Mutating a helical minibinder against a DUF1844 protein

The binder covers a stretch of helical surface on a DUF1844 domain-containing protein from Solirubrobacterales, along with an adjoining loop. The surface is largely hydrophobic, with polar and charged residues around it, and the binder meets it mainly through its first and third helices.

Target sequence: MSTPPDMPLGPDGEPVSEEELRAAYEAQLKQLRVEDVVVQTLVSLINLAGRKAGLAPGTEDERDPEQLRMAIDGSRALLALVEDQLGPDAASLKDALSQLQMAYVQMGGTAPEATPDAGGGAGQAPPSRLWVPGQ

Starting binder: SRRERRRRRRIYLFLNYAILKYFRRRAESDDERRIVREMARIYDEAVEIDEADDEDDDDAFRRLGNRFFHLTQAYFIAVARRRAQ

This is the structural model for those sequences.
């Protein structure tokens, strides 16, 4: 009987036993948090919504208001699940959703009832340097 | 029109910037911070291309956008690895 060719190696260079692989997998699952998955999905929906709004370069002929509305609605629901836990860290994602909502309205859609503070990050002048990250 | 196209690109860049700000506030490990720095580099390049406003820059924007999105996935993988340690 031969060892599988892609068997992972342990810290001492020995092949990892089947029992060790199972234990490592279970430990990883135990550390996985639902809110991490929710935020990952939220980030993905924001990105896809930008494409469905025709905002991403080369996607102007792929505009789809119904798909954009679904992405916005889904993103708002996901954000509501984690907003209290994330606190101020959620602010930039809220800003992204506000911009997507505005894009949807400009396509002829109906704004939801929410009236967030119009003076959030979007109320600041958007010079090109607002786009510089890490600063 | 060209003006409308540029306006849409700026909104798209704003979406990427918002995601980048979120990741910067949450990054803890060296891997996470390295990914955020690369995303920042990509964002800065996209801003430079937008400021140049070249007529045939759509392919460059698309490539940068795809790379940026791939790095968001890599970031969450790094988060999961940190939490498993």
């Amino acid at each position: 009987m031969s060892t599988p060719p892609d068997m992972p190696l342990g810290p001492d260079g020995e092949p990892v036993s089947e029992e060790e692989l199972r234990a490592a997998y279970e430990a990883q699952l135990k550390q996985l948090r639902v809110e991490d998955v929710v935020v990952q999905t939220l980030v993905s929906l924001i990105n896809l919504a930008g494409r469905k709004a025709g905002l991403a370069p080369g996607t102007e002929d792929e505009r789809d208001p119904e798909q954009l509305r679904m992405a916005i609605d889904g993103s708002r629901a996901l954000l509501a699940l984690v907003e209290d836990q994330l606190g101020p860290d959620a602010a930039s994602l809220k800003d992204a959703l506000s911009q997507l909502q505005m894009a949807y309205v400009q396509m002829g859609g109906t704004a939801p009832e929410a009236t967030p503070d119009a003076g959030g990050g979007a109320g600041q002048a958007p010079p090109s340097r607002l786009w510089v990250p890490g600063q | 029109s060209r003006r409308e196209r540029r306006r849409r690109r700026r909104i798209y860049l704003f979406l990427n910037y918002a995601i980048l700000k979120y990741f910067r506030r949450r990054a803890e490990s060296d891997d996470e911070r390295r990914i955020v720095r690369e995303m920042a580099r990509i964002y800065d390049e996209a801003v430079e291309i937008d400021e140049a406003d070249d007529e045939d820059d759509d392919d460059a924007f698309r490539r940068l956008g795809n790379r940026f999105f791939h790095l968001t996935q890599a970031y969450f993988i790094a988060v999961a690895r940190r939490r498993a340690q």

All structures and binding outcomes here are computed predictions, not measurements. Each mutant is made from the baseline, meaning the best design so far, and compared with it.

Applied to the starting design, R9F, F61W and F76N together strongly disfavor predicted binding. The new rings at binder positions 9 and 61 still meet the target's Pro57. In helix 3, however, Phe76 lay across the target's Val39, Gln40 and Val43, and Asn76 reaches only Gln40. Lost hydrophobic cover is a plausible cost, but with three mutations and a shifted pose, none can be singled out.

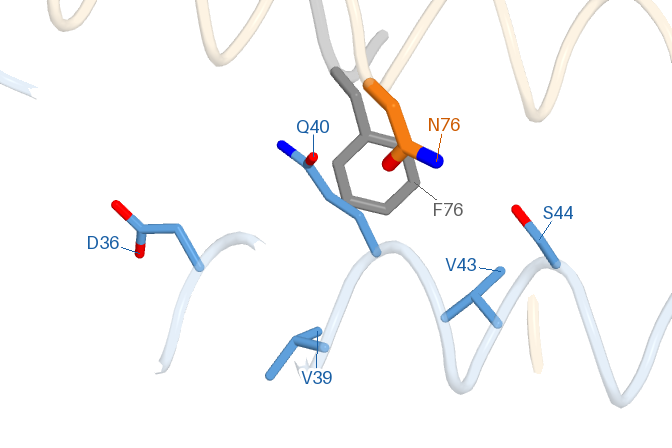
F76N near the target's Val39, Gln40 and Val43, with the old side chain in gray, the new one in orange and target residues in blue. Throughout, dashed lines are the polar contacts of just the one model drawn; the description keeps to bonds found in a majority of the models.

With R7A, the binder is predicted to bind the target more readily. Arg7, in helix 1, only grazed the target's Gln106, and alanine makes no lasting contact. The contacts don't explain the gain, though alanine suits helices and removes a charge from an arginine-crowded stretch. R7A joins the baseline.

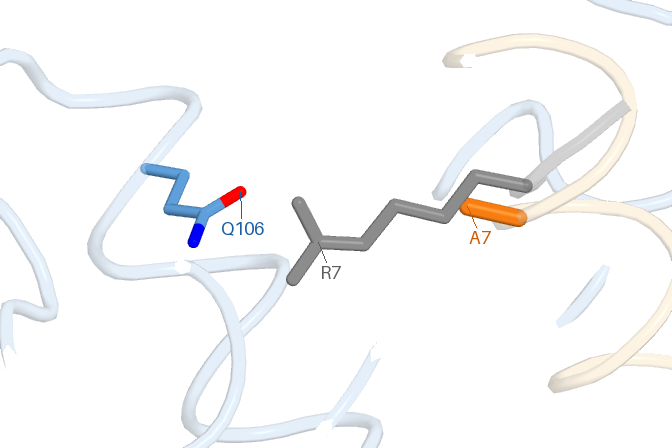
R7A beside the target's Gln106.

For T72N, the call is that predicted binding is down. Thr72, in helix 3, rested against the target's Val43, whereas asparagine only brushes Val43 and Asn47, and the pose shifts. Threonine's methyl group probably suits the valine better than a polar amide does.

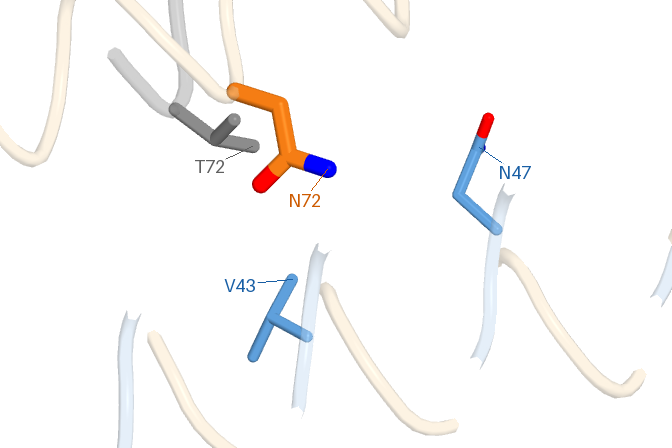
T72N with the target's Val43 and Asn47.

The mutant combining F14Y, R62Q and F76Y performs far worse than the baseline in the prediction. Tyr14, in helix 1, gains a hydrogen bond to the target's Asp95 and trades Ala96 for Gln99. In helix 3, Gln62 touches the target's Pro57 but lacks arginine's hydrogen bond to the Gly58 backbone, and Tyr76 loses Val39. The binder's Arg9 and Asp58 also leave Pro57. The blame can't be divided, but a new hydrogen bond evidently doesn't guarantee a better design.

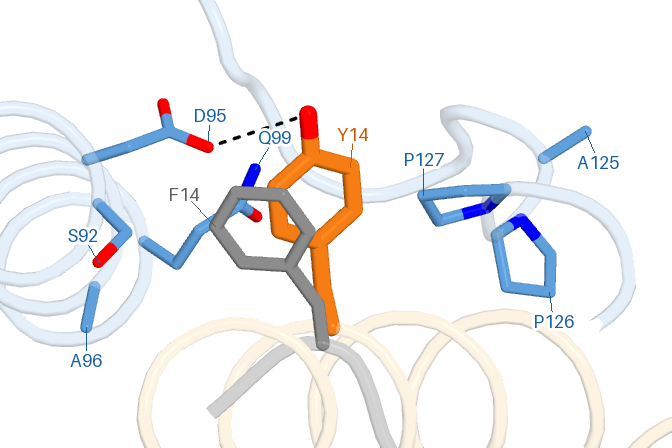
F14Y with the target's Asp95, Ala96 and Gln99.

R26F is predicted to disfavor binding strongly. Arg26, late in helix 1, lay against the target's Gln85 and hydrogen-bonded to its backbone. Phenylalanine settles against Leu86 and Asp89 instead, while the binder's Tyr22 loses its contact with Asp89. The bulky ring may be intruding on space that Tyr22 needs.

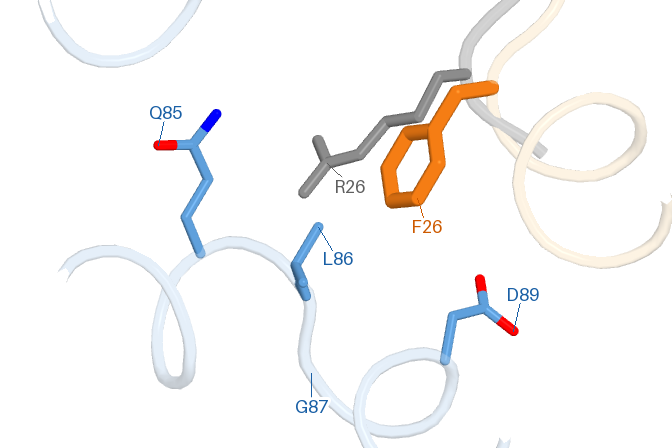
R26F near the target's Gln85, Leu86 and Asp89.

Given F14V, E28R and V47A, the binder is expected to bind much less readily. Phe14 covered the target's Asp95 and Ala96, and the shorter valine holds neither. Ala47, in helix 2, loses valine's contact with the target's Ser128. Binder position 28, in a loop, has no stable target contact with either charge. Either truncation could matter.

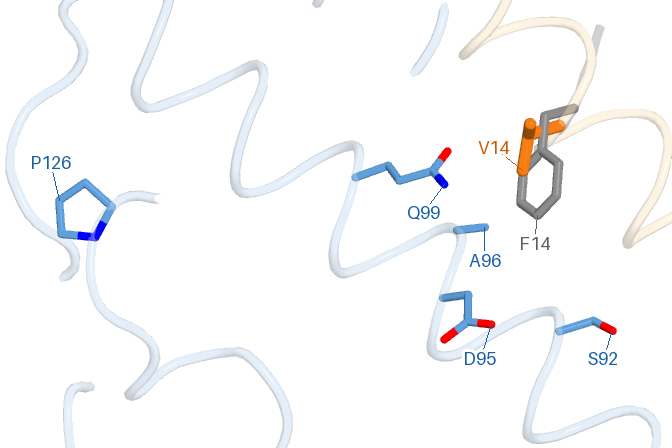
F14V with the target's Asp95 and Ala96.

For V47A alone, modelled binding is sharply down. This mutation is therefore damaging by itself, and the previous mutant says little about F14V. The only contact lost is with Ser128 in the target's tail, which seems too little for such a drop. Valine may also support the binder's own fold.

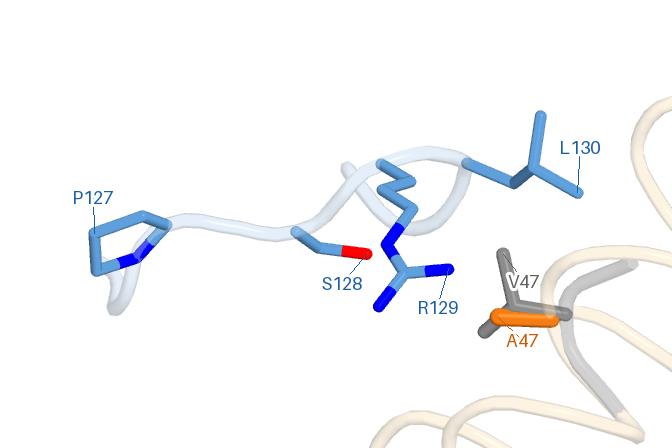
V47A beside the target's Pro127 to Leu130.

The R5L mutant is predicted to perform worse than the baseline. Arg5, near the start of helix 1, formed a salt bridge with the target's Glu60, and leucine finds no partner. The binder's Thr72 gains a hydrogen bond to Asn47 while its Phe76 loses Val39. Removing the charge pair is the simplest explanation.

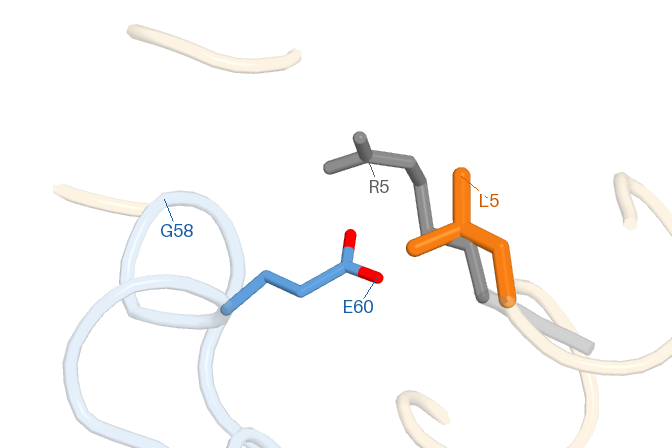
R5L near the target's Gly58 and Glu60.

Applied to the baseline, Y22K heavily disfavors predicted binding. Tyr22, in helix 1, spanned the target's Val39, Leu86 and Asp89. With lysine, the model cannot place the binder reliably, so there are no new contacts to read. Lysine might seem a good partner for Asp89, but a flexible, charged chain is probably a poor substitute for a ring against valine and leucine.

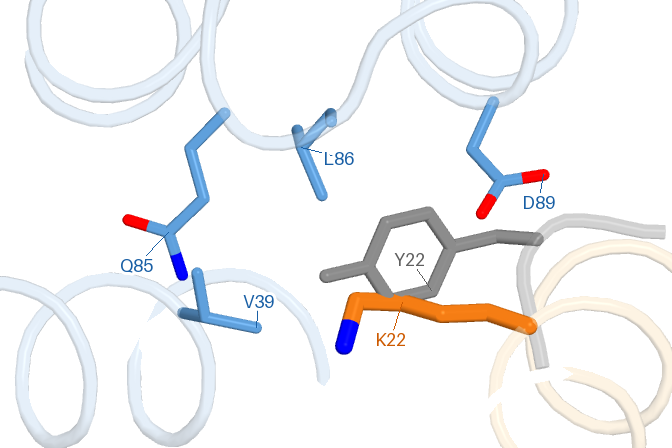
Y22K with the target's Val39, Leu86 and Asp89.

Carrying F14V, L15N and A84I, the binder is predicted to bind far less readily. Val14 only skims the target's Asp95 and Ala96. Leu15, also in helix 1, sat among Ile46, Ala96 and Leu100; asparagine loses Ala96 and puts an amide between greasy side chains. At the end of helix 3, Ile84 keeps alanine's contact with the target's Gln28. Burying that amide looks costly, although this mutant doesn't isolate it.

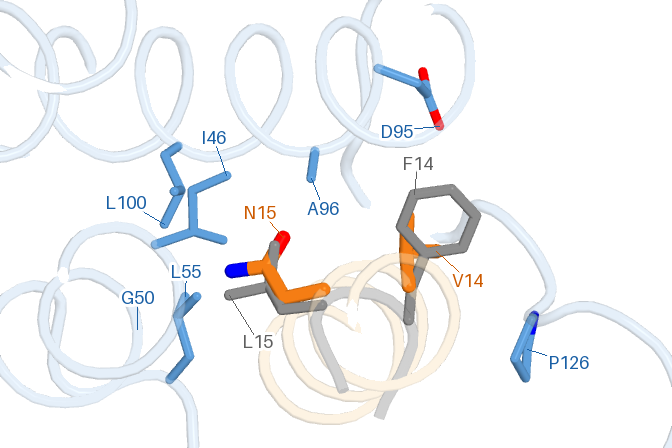
L15N and F14V with the target's Ile46, Asp95, Ala96 and Leu100.

The computed call for L13F is that binding is sharply down. Leu13, in helix 1, made only glancing contact with the target's Pro126, and phenylalanine makes no steady contact at all. The pose shifts, and the binder's Phe76 loses Val39. Perhaps the larger ring disturbs how the binder's helices fit together.

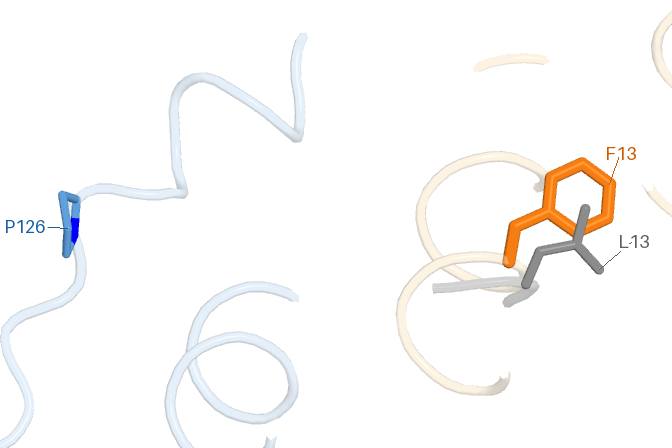
L13F near the target's Pro126.

In the model, the Y12F mutant performs much worse than the baseline. Tyr12, in helix 1, lay along the target's loop at Leu55, Ala56 and Pro57. Phenylalanine keeps Leu55 and Ala56 but loses Pro57, and the binder's Phe76 again comes off Val39. No hydrogen bond to the target is seen for the tyrosine's hydroxyl, so the size of the drop is hard to explain.

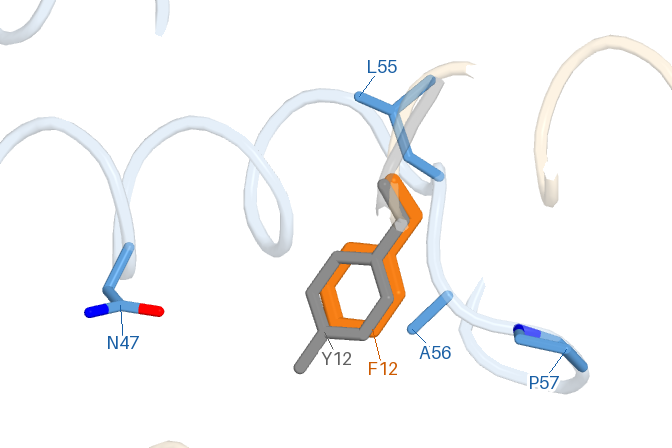
Y12F against the target's Leu55, Ala56 and Pro57.

R8D is predicted to be binding-neutral. Arg8, in helix 1, touched the target's Leu55 and sat close to the like-charged Arg63. Aspartate keeps Leu55 and forms a salt bridge with Arg63. That looks attractive, but exposed salt bridges often add little, and the target's acidic Glu60 is also nearby. The baseline keeps Arg8.

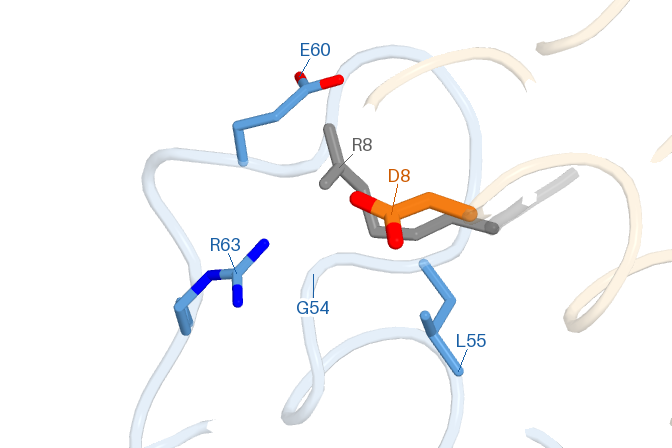
R8D with the target's Leu55, Glu60 and Arg63.

With Y12T, the binder is expected to bind far less readily. Tyrosine's contacts with the target's Leu55, Ala56 and Pro57 give way to a complex too uncertain to interpret. Threonine is short, polar and branched next to the backbone, so it may neither reach the loop nor sit well in the helix.

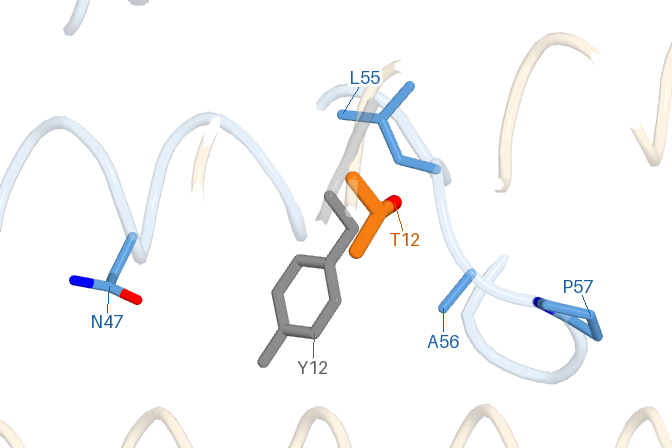
Y12T beside the target's Leu55, Ala56 and Pro57.

For R83S, predicted binding is down. Arg83, near the end of helix 3, formed a salt bridge with the target's Asp36, while serine just grazes Gln31. This edge of the site seems to reward a long, positive side chain.

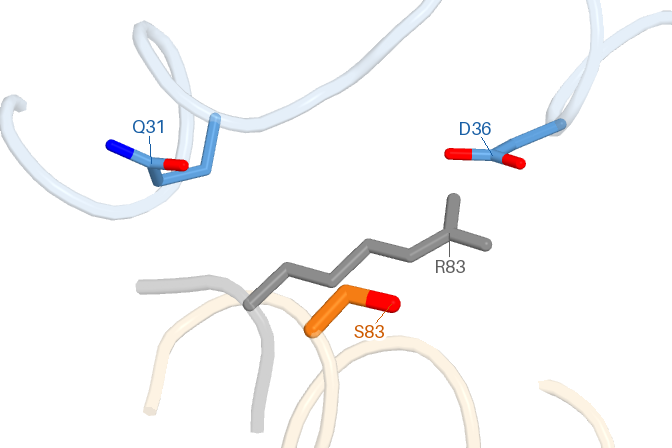
R83S with the target's Gln31 and Asp36.

The R26S mutant performs better than the baseline in the prediction. Serine gives up arginine's hold on the target's Gln85 and makes no stable contact, while the binder's Lys21 gains a hydrogen bond to Ser92. That bond also appears in poorer mutants, so it is an incomplete explanation. Taken with R26F, the result suggests that position 26 benefits from less bulk and can do without its hydrogen bond. R26S joins R7A in the baseline.

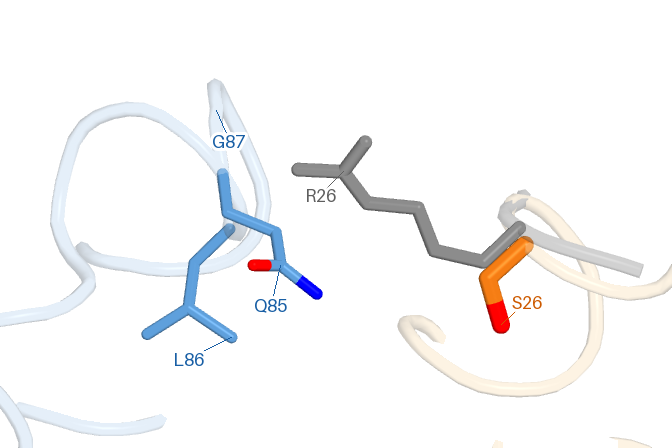
R26S near the target's Gln85, Leu86 and Gly87.

Applied to this baseline, I11A disfavors predicted binding. Ile11, in helix 1, bridged the target's Leu55 and Gln99, and alanine reaches only Leu55. The binder gains a salt bridge from Arg8 to Glu60 and a hydrogen bond from Tyr43 to the Pro127 backbone, but these apparently don't make up for the smaller side chain.

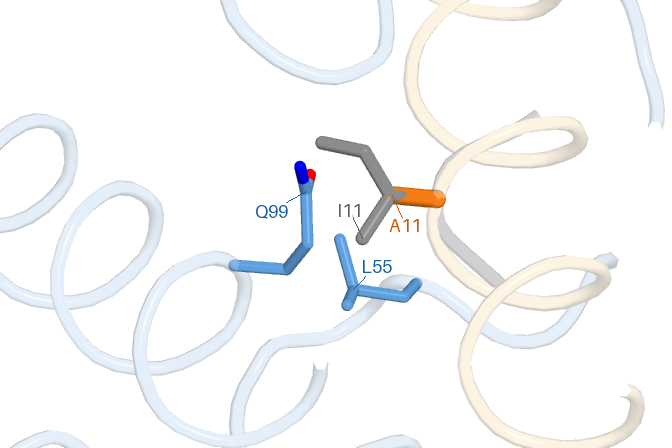
I11A with the target's Leu55 and Gln99.

With L15I, the binder is modelled as binding less readily. Isoleucine keeps the target's Ala96 and Leu100 but loses Ile46. The two side chains are equally large and both hydrophobic, so shape probably matters: leucine branches farther from the backbone and reaches across this pocket.

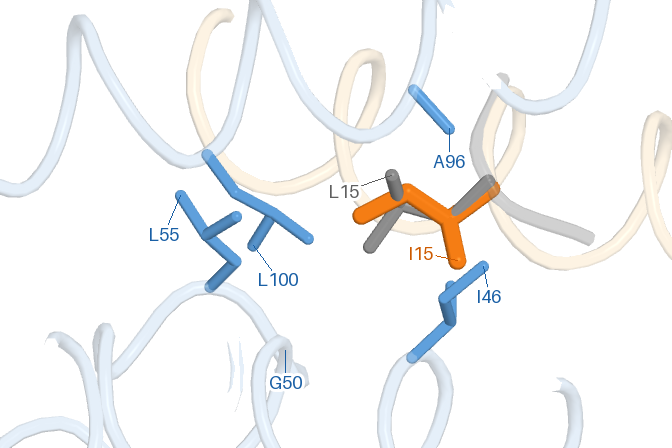
L15I among the target's Ile46, Ala96 and Leu100.

For R9K, Y12L and F68W together, predicted binding is up. Lys9 keeps arginine's contact with the target's Pro57, and Leu12 keeps the Leu55 and Ala56 contacts that tyrosine makes in this baseline. In helix 3, Phe68 had no regular partner, but tryptophan, whose ring carries an NH donor, hydrogen-bonds to the target's Asn47. The pose shifts: the binder's Phe69 leaves Asn47, while its Arg5, Arg8 and Asp58 gain contacts with the target's loop at Pro57, the Gly54 backbone and Gly58, respectively. No one mutation can take the credit, and all three are kept.

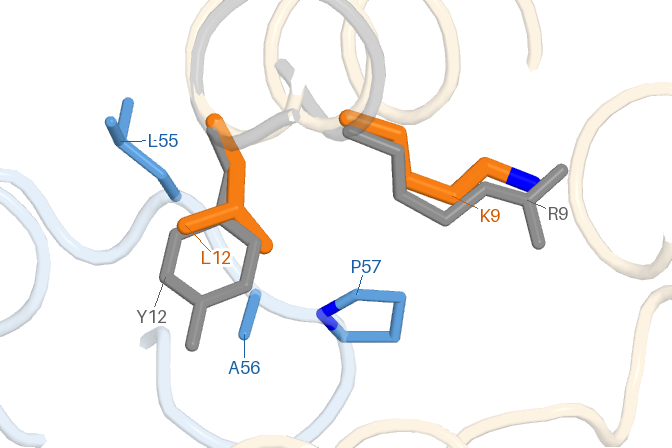
Y12L and R9K against the target's Leu55, Ala56 and Pro57.

The best design overall thus carries R7A, R9K, Y12L, R26S and F68W. It is predicted to bind far better than the starting design, with a confidently modelled interface.

Final binder: SRRERRARKRILLFLNYAILKYFRRSAESDDERRIVREMARIYDEAVEIDEADDEDDDDAFRRLGNRWFHLTQAYFIAVARRRAQ

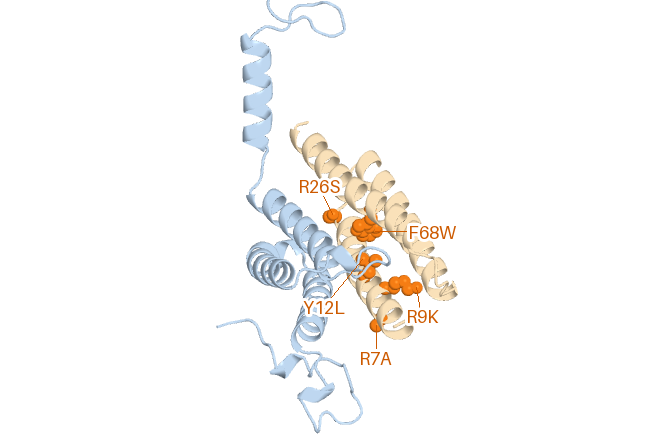
The final complex, with the target in pale blue, the binder in pale orange and side chains that differ from the start as orange spheres.

For this target, the predictions favor a well-fitted hydrophobic face on helix 1. That means leucine at binder position 15 for the target's Ile46, Ala96 and Leu100, isoleucine at 11 for Leu55 and Gln99, and tyrosine at 22 for Val39 and Leu86. Position 12 covers the target's Leu55 and Ala56 as tyrosine or, alongside Lys9 and Trp68, as leucine; phenylalanine and threonine both fare badly there. The binder's Phe14 and Phe76 are sensible to keep, though neither was changed alone.

Among polar contacts, the predictions favor arginine at binder position 83 for the target's Asp36, and arginine over leucine at 5, near Glu60 and Pro57. In the best design, the binder's Thr72 and Trp68 both hydrogen-bond to the target's Asn47. Small residues do well at binder positions 7 and 26, while 8 tolerates either charge.

The predictions argue against adding rings at binder positions 13 and 26, shrinking 11 or 47, and placing lysine at 22 or asparagine at 72. They also caution against judging a mutation by a new hydrogen bond or salt bridge alone, since several mutants gain one and do no better.